CinR is a protein from Eubacteriales, and the sequence used here may be just one domain of it. The site in question is mostly helical, with a few loop residues, and mixes charged side chains with hydrophobic ones.

Target sequence: MKYDKFFMALLGAYAAHGDASRQIFNDYGLTEAQPKILYILGFNEGIVQKDFAKLCAIKPSTMTVQLARLEKDGLIRRESCYISGGKKAYRVYLTKRGKEIADSLIERIDNLEDISFKGFTAKEQATLLSLLERVEDNLRGR

The starting binder was a nanobody of 113 residues: EVQLVESGGGVVQPGGSLRLSCVASRITIADHVIAWYRQTPGNQRDWLATIFPSSFTRYADSVKGRFTVSRDNAKNTVYLQMNSLRPEDTALYYCRDILEDYWGQGTLVTVSS

Residues are numbered sequentially along each chain, not by an antibody scheme. At the start, the binder's Tyr37, Trp47 and Thr50 hydrogen-bonded to CinR's Asp27. Its CDR2 loop reached across the target's Tyr28, Glu100 and Ile101, while CDR3 lay against Asp27, Glu107 and Arg108.

All structures and outcomes here were computed, with a score of the modelled interface standing in for an experiment. Each trial altered the best design so far, called the template.

## Trial 1: positions 52 and 58

The CDR2 changes p.Phe52Asn and p.Arg58Phe made predicted binding far weaker. Phe52 had rested against CinR's Tyr28, Glu100 and Ile101, while Arg58 had hydrogen-bonded to the target backbone at Tyr28 and Gly29 and formed a salt bridge with Asp73. The variant could not be placed reliably, and the two effects could not be separated.

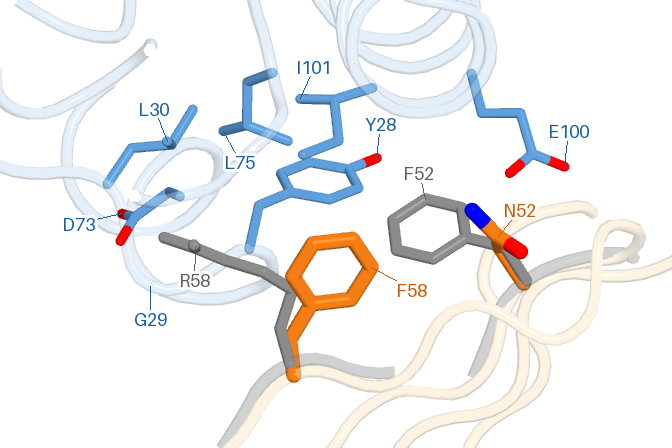
The changes p.Phe52Asn and p.Arg58Phe laid onto the earlier pose, with old side chains gray, new ones orange and target residues, including Tyr28, Asp73 and Ile101, blue. Throughout, dashed lines are the polar contacts of just the one model drawn; the discussion ignores those that don't recur across predictions.

## Trial 2: positions 53 and 56

With p.Pro53Ala and p.Phe56Ser, also in CDR2, the design was far inferior by the score. Pro53 had only grazed CinR's Glu100, whereas Phe56 had covered its Leu75, Arg97 and Ile101. No dependable pose emerged. Trading that ring for a small polar serine seems the likelier cause, though it was not tested alone.

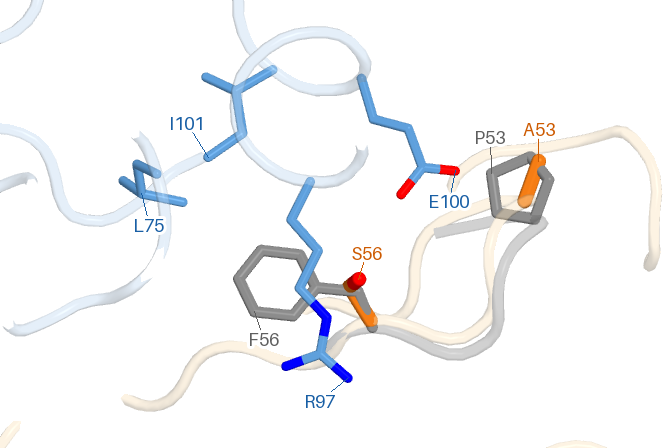
The changes p.Pro53Ala and p.Phe56Ser laid onto the earlier pose, beside CinR's Leu75, Arg97, Glu100 and Ile101.

## Trial 3: position 98

In CDR3, p.Ile98Leu gave stronger predicted binding, and the variant became the template. Isoleucine had touched CinR's Asp27 and Arg108; leucine kept both and reached Tyr28 as well. The binder's neighbouring Leu99 also gained contact with the target's Ser104. Leucine is the same size as isoleucine but branches farther from the backbone, which probably let it fit against the tyrosine ring.

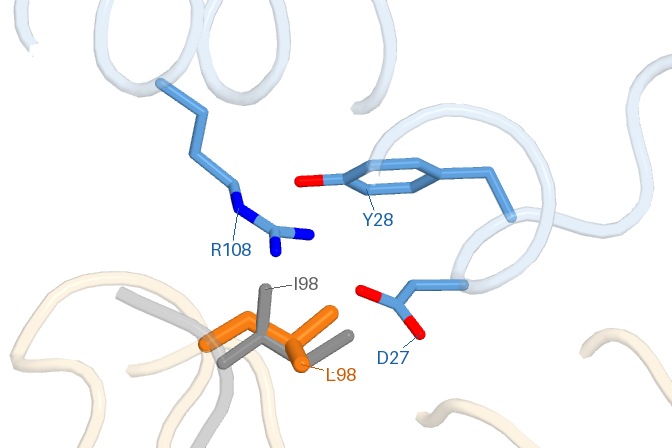
The change p.Ile98Leu beside CinR's Asp27, Tyr28 and Arg108.

## Trial 4: position 52

Enlarging a CDR2 ring with p.Phe52Trp left the design far inferior by the score. Tryptophan met the same target residues as phenylalanine, namely Tyr28, Glu100 and Ile101, but the binder's Leu99 lost touch with CinR's Glu107. The extra bulk may have shifted the nanobody, although the contacts hardly explain so large a drop.

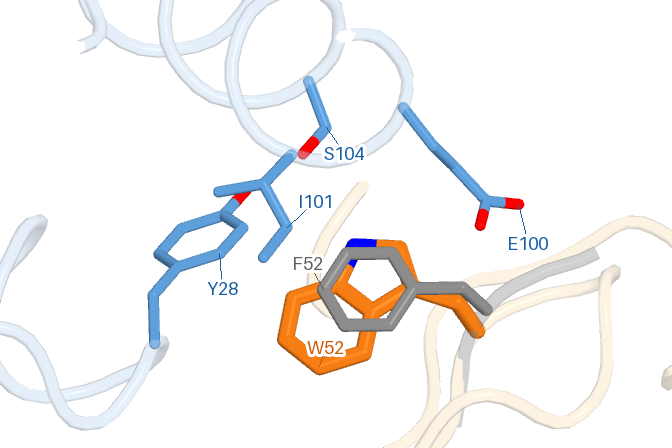
The change p.Phe52Trp among CinR's Tyr28, Glu100, Ile101 and Ser104.

## Trial 5: positions 96 and 98

After p.Arg96Thr and p.Leu98Phe in CDR3, predicted binding was much weaker. Arg96 had formed a salt bridge with CinR's Asp27, despite lying near the like charge of its Arg108, and Leu98 had fitted against both of these and Tyr28. The variant's placement was uncertain. Losing the charge pair, crowding in a rigid ring, or both could have been responsible.

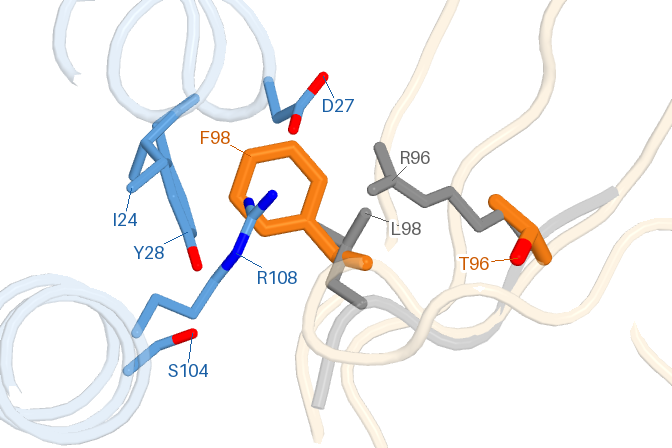
The changes p.Arg96Thr and p.Leu98Phe laid onto the earlier pose, near CinR's Asp27, Tyr28 and Arg108.

## Trial 6: positions 54 and 58

The CDR2 pair p.Ser54Arg and p.Arg58Lys proved far inferior by the score. In the template, Ser54 hydrogen-bonded to CinR's Glu100 through both backbone and side chain, and Arg58 to the target backbone at Tyr28 and Gly29. No trustworthy pose was found for the variant. An arginine near a glutamate looks attractive, but it may have been too long to replace serine's close bonds, and lysine may have contributed too.

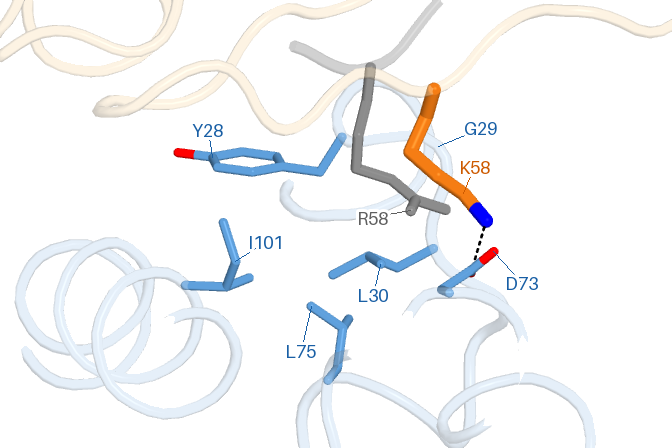
The change p.Arg58Lys near CinR's Tyr28, Gly29 and Asp73.

## Trial 7: positions 57 and 58

Combining p.Thr57Ala and p.Arg58Ile in CDR2 left predicted binding about the same, so the template stayed. Position 57 had no consistent target contact in either form. Ile58 gave up arginine's hydrogen bonds and leaned on CinR's Tyr28, while the binder's Leu99 lost contact with the target's Ser104. Nonpolar packing may have roughly made up for the missing bonds.

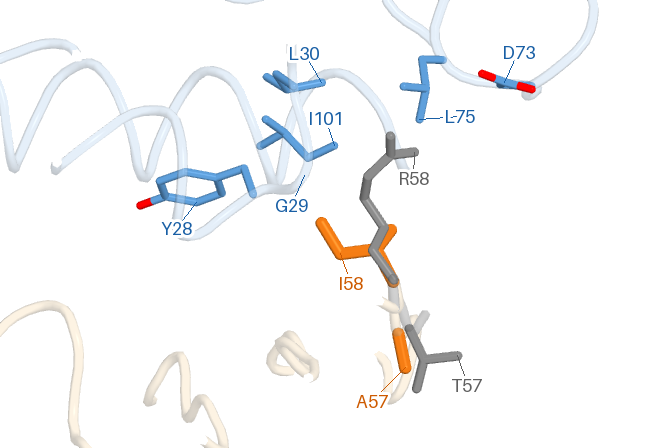
The changes p.Thr57Ala and p.Arg58Ile, with CinR's Tyr28, Gly29 and Asp73.

## Trial 8: position 54

On its own, p.Ser54Tyr in CDR2 made predicted binding far weaker. Tyrosine lay against CinR's Lys96 and Glu100, but both of serine's hydrogen bonds to that glutamate were gone. Tyrosine carries its hydroxyl much farther from the backbone, which suggests that the carboxylate was better served by a short donor than by added surface.

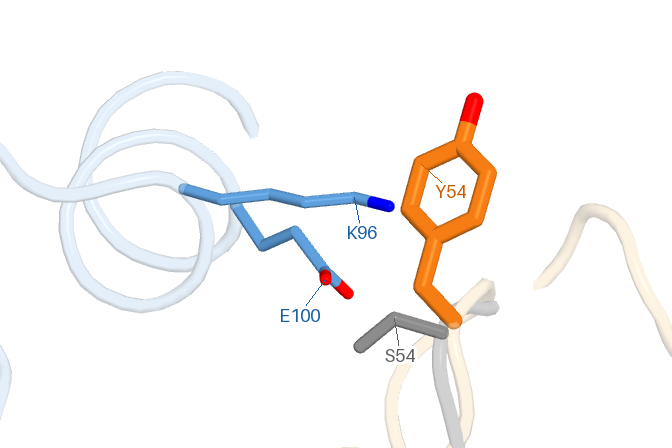
The change p.Ser54Tyr beside CinR's Lys96 and Glu100.

## Trial 9: positions 53 and 56

The variant with p.Pro53Lys and p.Phe56His in CDR2 was inferior by the score. Lys53 gained a hydrogen bond from its backbone to CinR's Glu100. His56 touched and hydrogen-bonded to the target's Arg97, but lacked phenylalanine's contacts with Leu75 and Ile101. The binder's Leu99 also parted from CinR's Ser104. The new polar bonds apparently did not repay the lost hydrophobic packing.

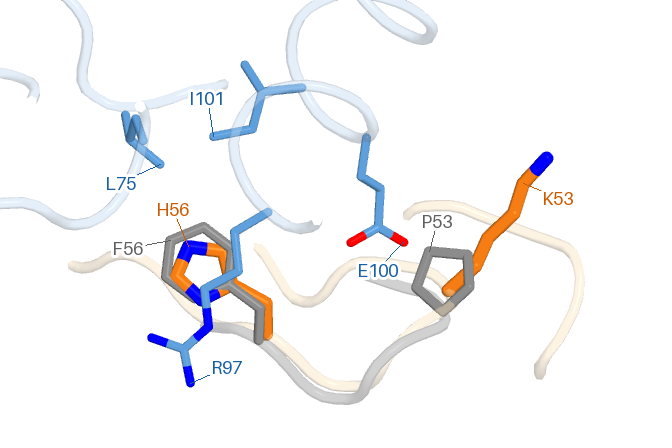
The changes p.Pro53Lys and p.Phe56His near CinR's Leu75, Arg97, Glu100 and Ile101.

## Trial 10: positions 52 and 58

Pairing p.Phe52Asn with p.Arg58Trp gave much weaker predicted binding. The changes removed the ring that sat on CinR's Tyr28, Glu100 and Ile101, along with the arginine that bonded to the target backbone, and the complex could not be modelled with confidence. As in trial 1, an aromatic residue at binder position 58 did not rescue a design with asparagine at 52.

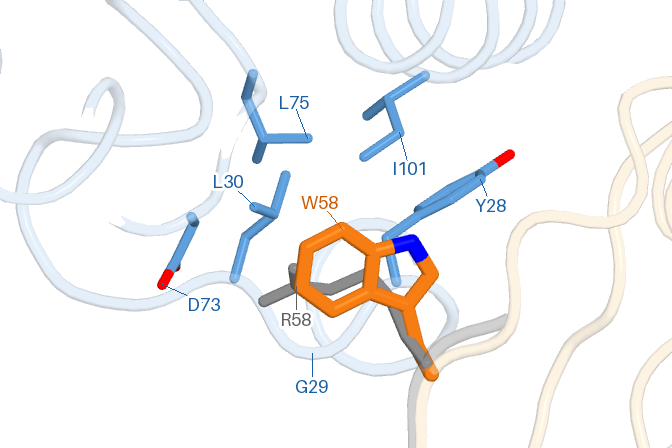
The change p.Arg58Trp laid onto the earlier pose, near CinR's Tyr28, Gly29 and Asp73.

## Trial 11: position 98

The single CDR3 change p.Leu98Gln was far inferior by the score. Leucine had nestled against CinR's Asp27, Tyr28 and Arg108, whereas the glutamine variant had no reliable placement. Charged neighbours might seem to invite an amide, but their carbon stems and the tyrosine ring probably offered a surface better suited to a nonpolar side chain.

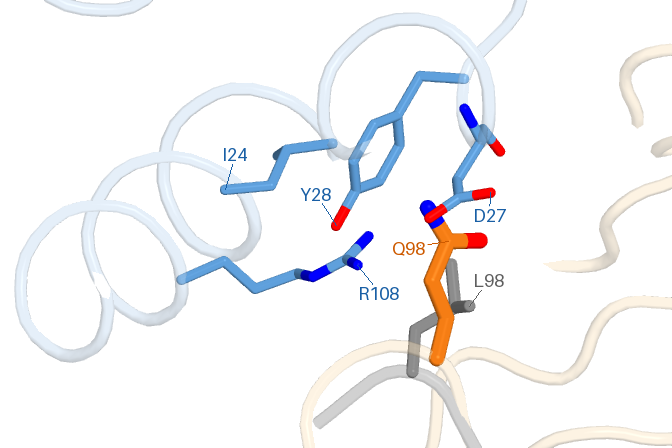
The change p.Leu98Gln laid onto the earlier pose, beside CinR's Ile24, Asp27, Tyr28 and Arg108.

## Trial 12: positions 30 and 100

With p.Ala30Ser in CDR1 and p.Glu100Leu in the binder's CDR3, the design was superior by the score, and both changes joined Leu98 in the template. Neither position touched CinR consistently before or after, and the binder's Leu99 lost its contact with the target's Ser104. These contacts do not explain the gain, and neither change can be credited alone.

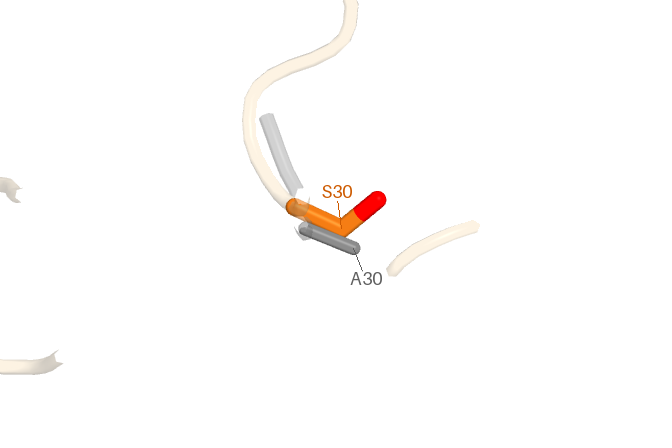
The change p.Ala30Ser, with no target residue close enough to be drawn.

## Trial 13: positions 32 and 58

Introducing p.His32Ala in CDR1 and p.Arg58Ile in CDR2 left the design roughly level by the score, and neither was kept. Position 32 made no lasting target contact either way. In this template, Arg58 bonded to the backbone of CinR's Tyr28 and Gly29 and paired with Asp73. Isoleucine simply rested on Tyr28, while the binder's Leu99 regained the target's Ser104. Even the salt bridge therefore appeared replaceable.

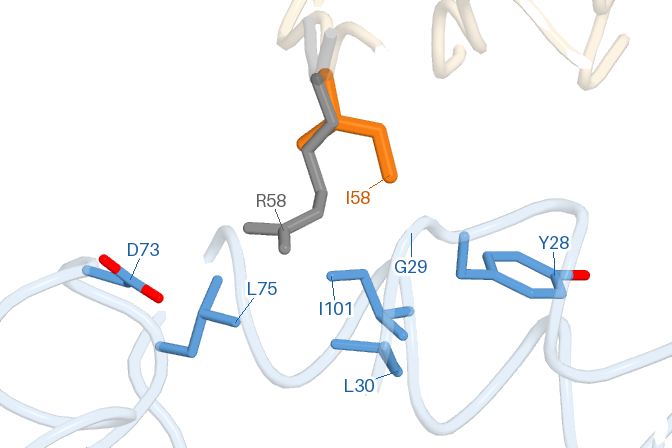
The change p.Arg58Ile beside CinR's Tyr28, Gly29 and Asp73.

## Trial 14: positions 52 and 99

Together, p.Phe52Trp in CDR2 and p.Leu99Asn in CDR3 weakened predicted binding. Tryptophan kept phenylalanine's contacts with CinR's Tyr28, Glu100 and Ile101 and added a hydrogen bond to Ser104. Asn99 only brushed the target's Glu107, where leucine had packed. Either change could have hurt, though trial 4 suggests that the larger ring was a liability by itself.

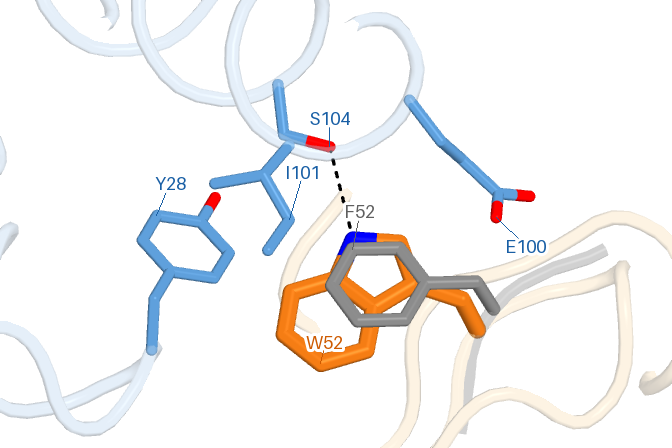
The change p.Phe52Trp with CinR's Tyr28, Glu100, Ile101 and Ser104.

## Trial 15: positions 56 and 58

The CDR2 changes p.Phe56His and p.Arg58Pro produced a design far inferior by the score. They removed the phenyl ring that covered CinR's Leu75, Arg97 and Ile101 and the arginine that held its Tyr28, Gly29 and Asp73, and no convincing pose remained. Histidine is more polar than phenylalanine, and proline may also have distorted the binder's backbone.

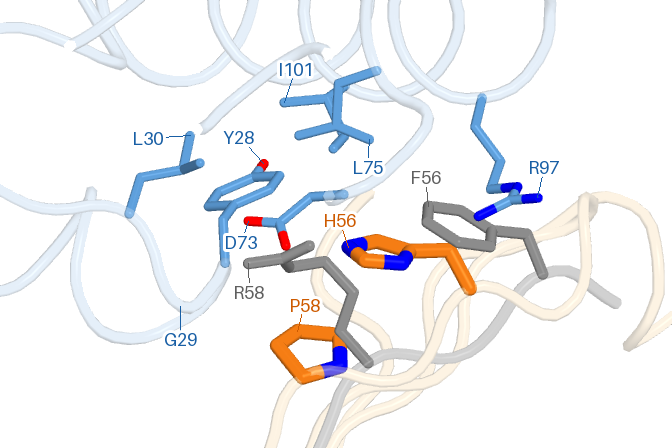
The changes p.Phe56His and p.Arg58Pro near CinR's Tyr28, Asp73, Leu75, Arg97 and Ile101.

## Trial 16: position 52

Tested alone, p.Phe52Asn in CDR2 made predicted binding far weaker. Without the ring against CinR's Tyr28, Glu100 and Ile101, the nanobody could not be positioned reliably. A small amide presumably could not cover this largely nonpolar patch. This change may have been enough to account for trials 1 and 10, which therefore say little about aromatic residues at binder position 58.

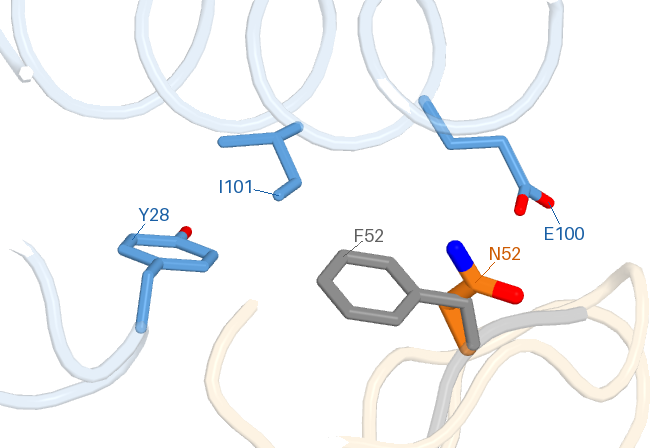
The change p.Phe52Asn laid onto the earlier pose, beside CinR's Tyr28, Glu100 and Ile101.

## What CinR asks of a binder

The best design overall came from trial 12 and carried p.Ala30Ser, p.Ile98Leu and p.Glu100Leu. Its predicted binding was far stronger than that of the starting nanobody, and its interface was modelled with moderate confidence.

Final sequence: EVQLVESGGGVVQPGGSLRLSCVASRITISDHVIAWYRQTPGNQRDWLATIFPSSFTRYADSVKGRFTVSRDNAKNTVYLQMNSLRPEDTALYYCRDLLLDYWGQGTLVTVSS

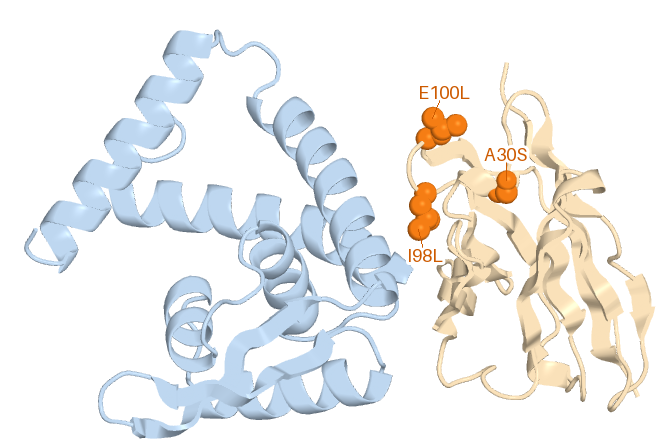
The whole final complex, with CinR pale blue, the binder pale orange and the side chains that differ from the start as orange spheres.

The predictions favored hydrophobic side chains of closely matched shape. These were Phe52 against CinR's Tyr28 and Ile101, Phe56 over its Leu75, Arg97 and Ile101, and Leu98 beside its Asp27 and Tyr28. The case for Phe56 rested on paired changes, as did that for Leu99 against the target's Glu107.

Around this packing, they favored a small hydrogen-bonding residue, Ser54, at CinR's Glu100. The target's Asp27 was held by the binder's Tyr37, Trp47 and Thr50, which were never varied, and by the positive Arg96, which was never varied alone. Binder position 58 accepted either arginine's polar bonds or isoleucine's packing, and the binder's Ser30 and Leu100 were favored as a pair without steady target contact.

The predictions argued against asparagine or tryptophan at binder position 52, tyrosine at 54 and glutamine at 98, and less directly against polar replacements at 56. Where a new hydrogen bond came alongside lost hydrophobic packing, predicted binding was weaker.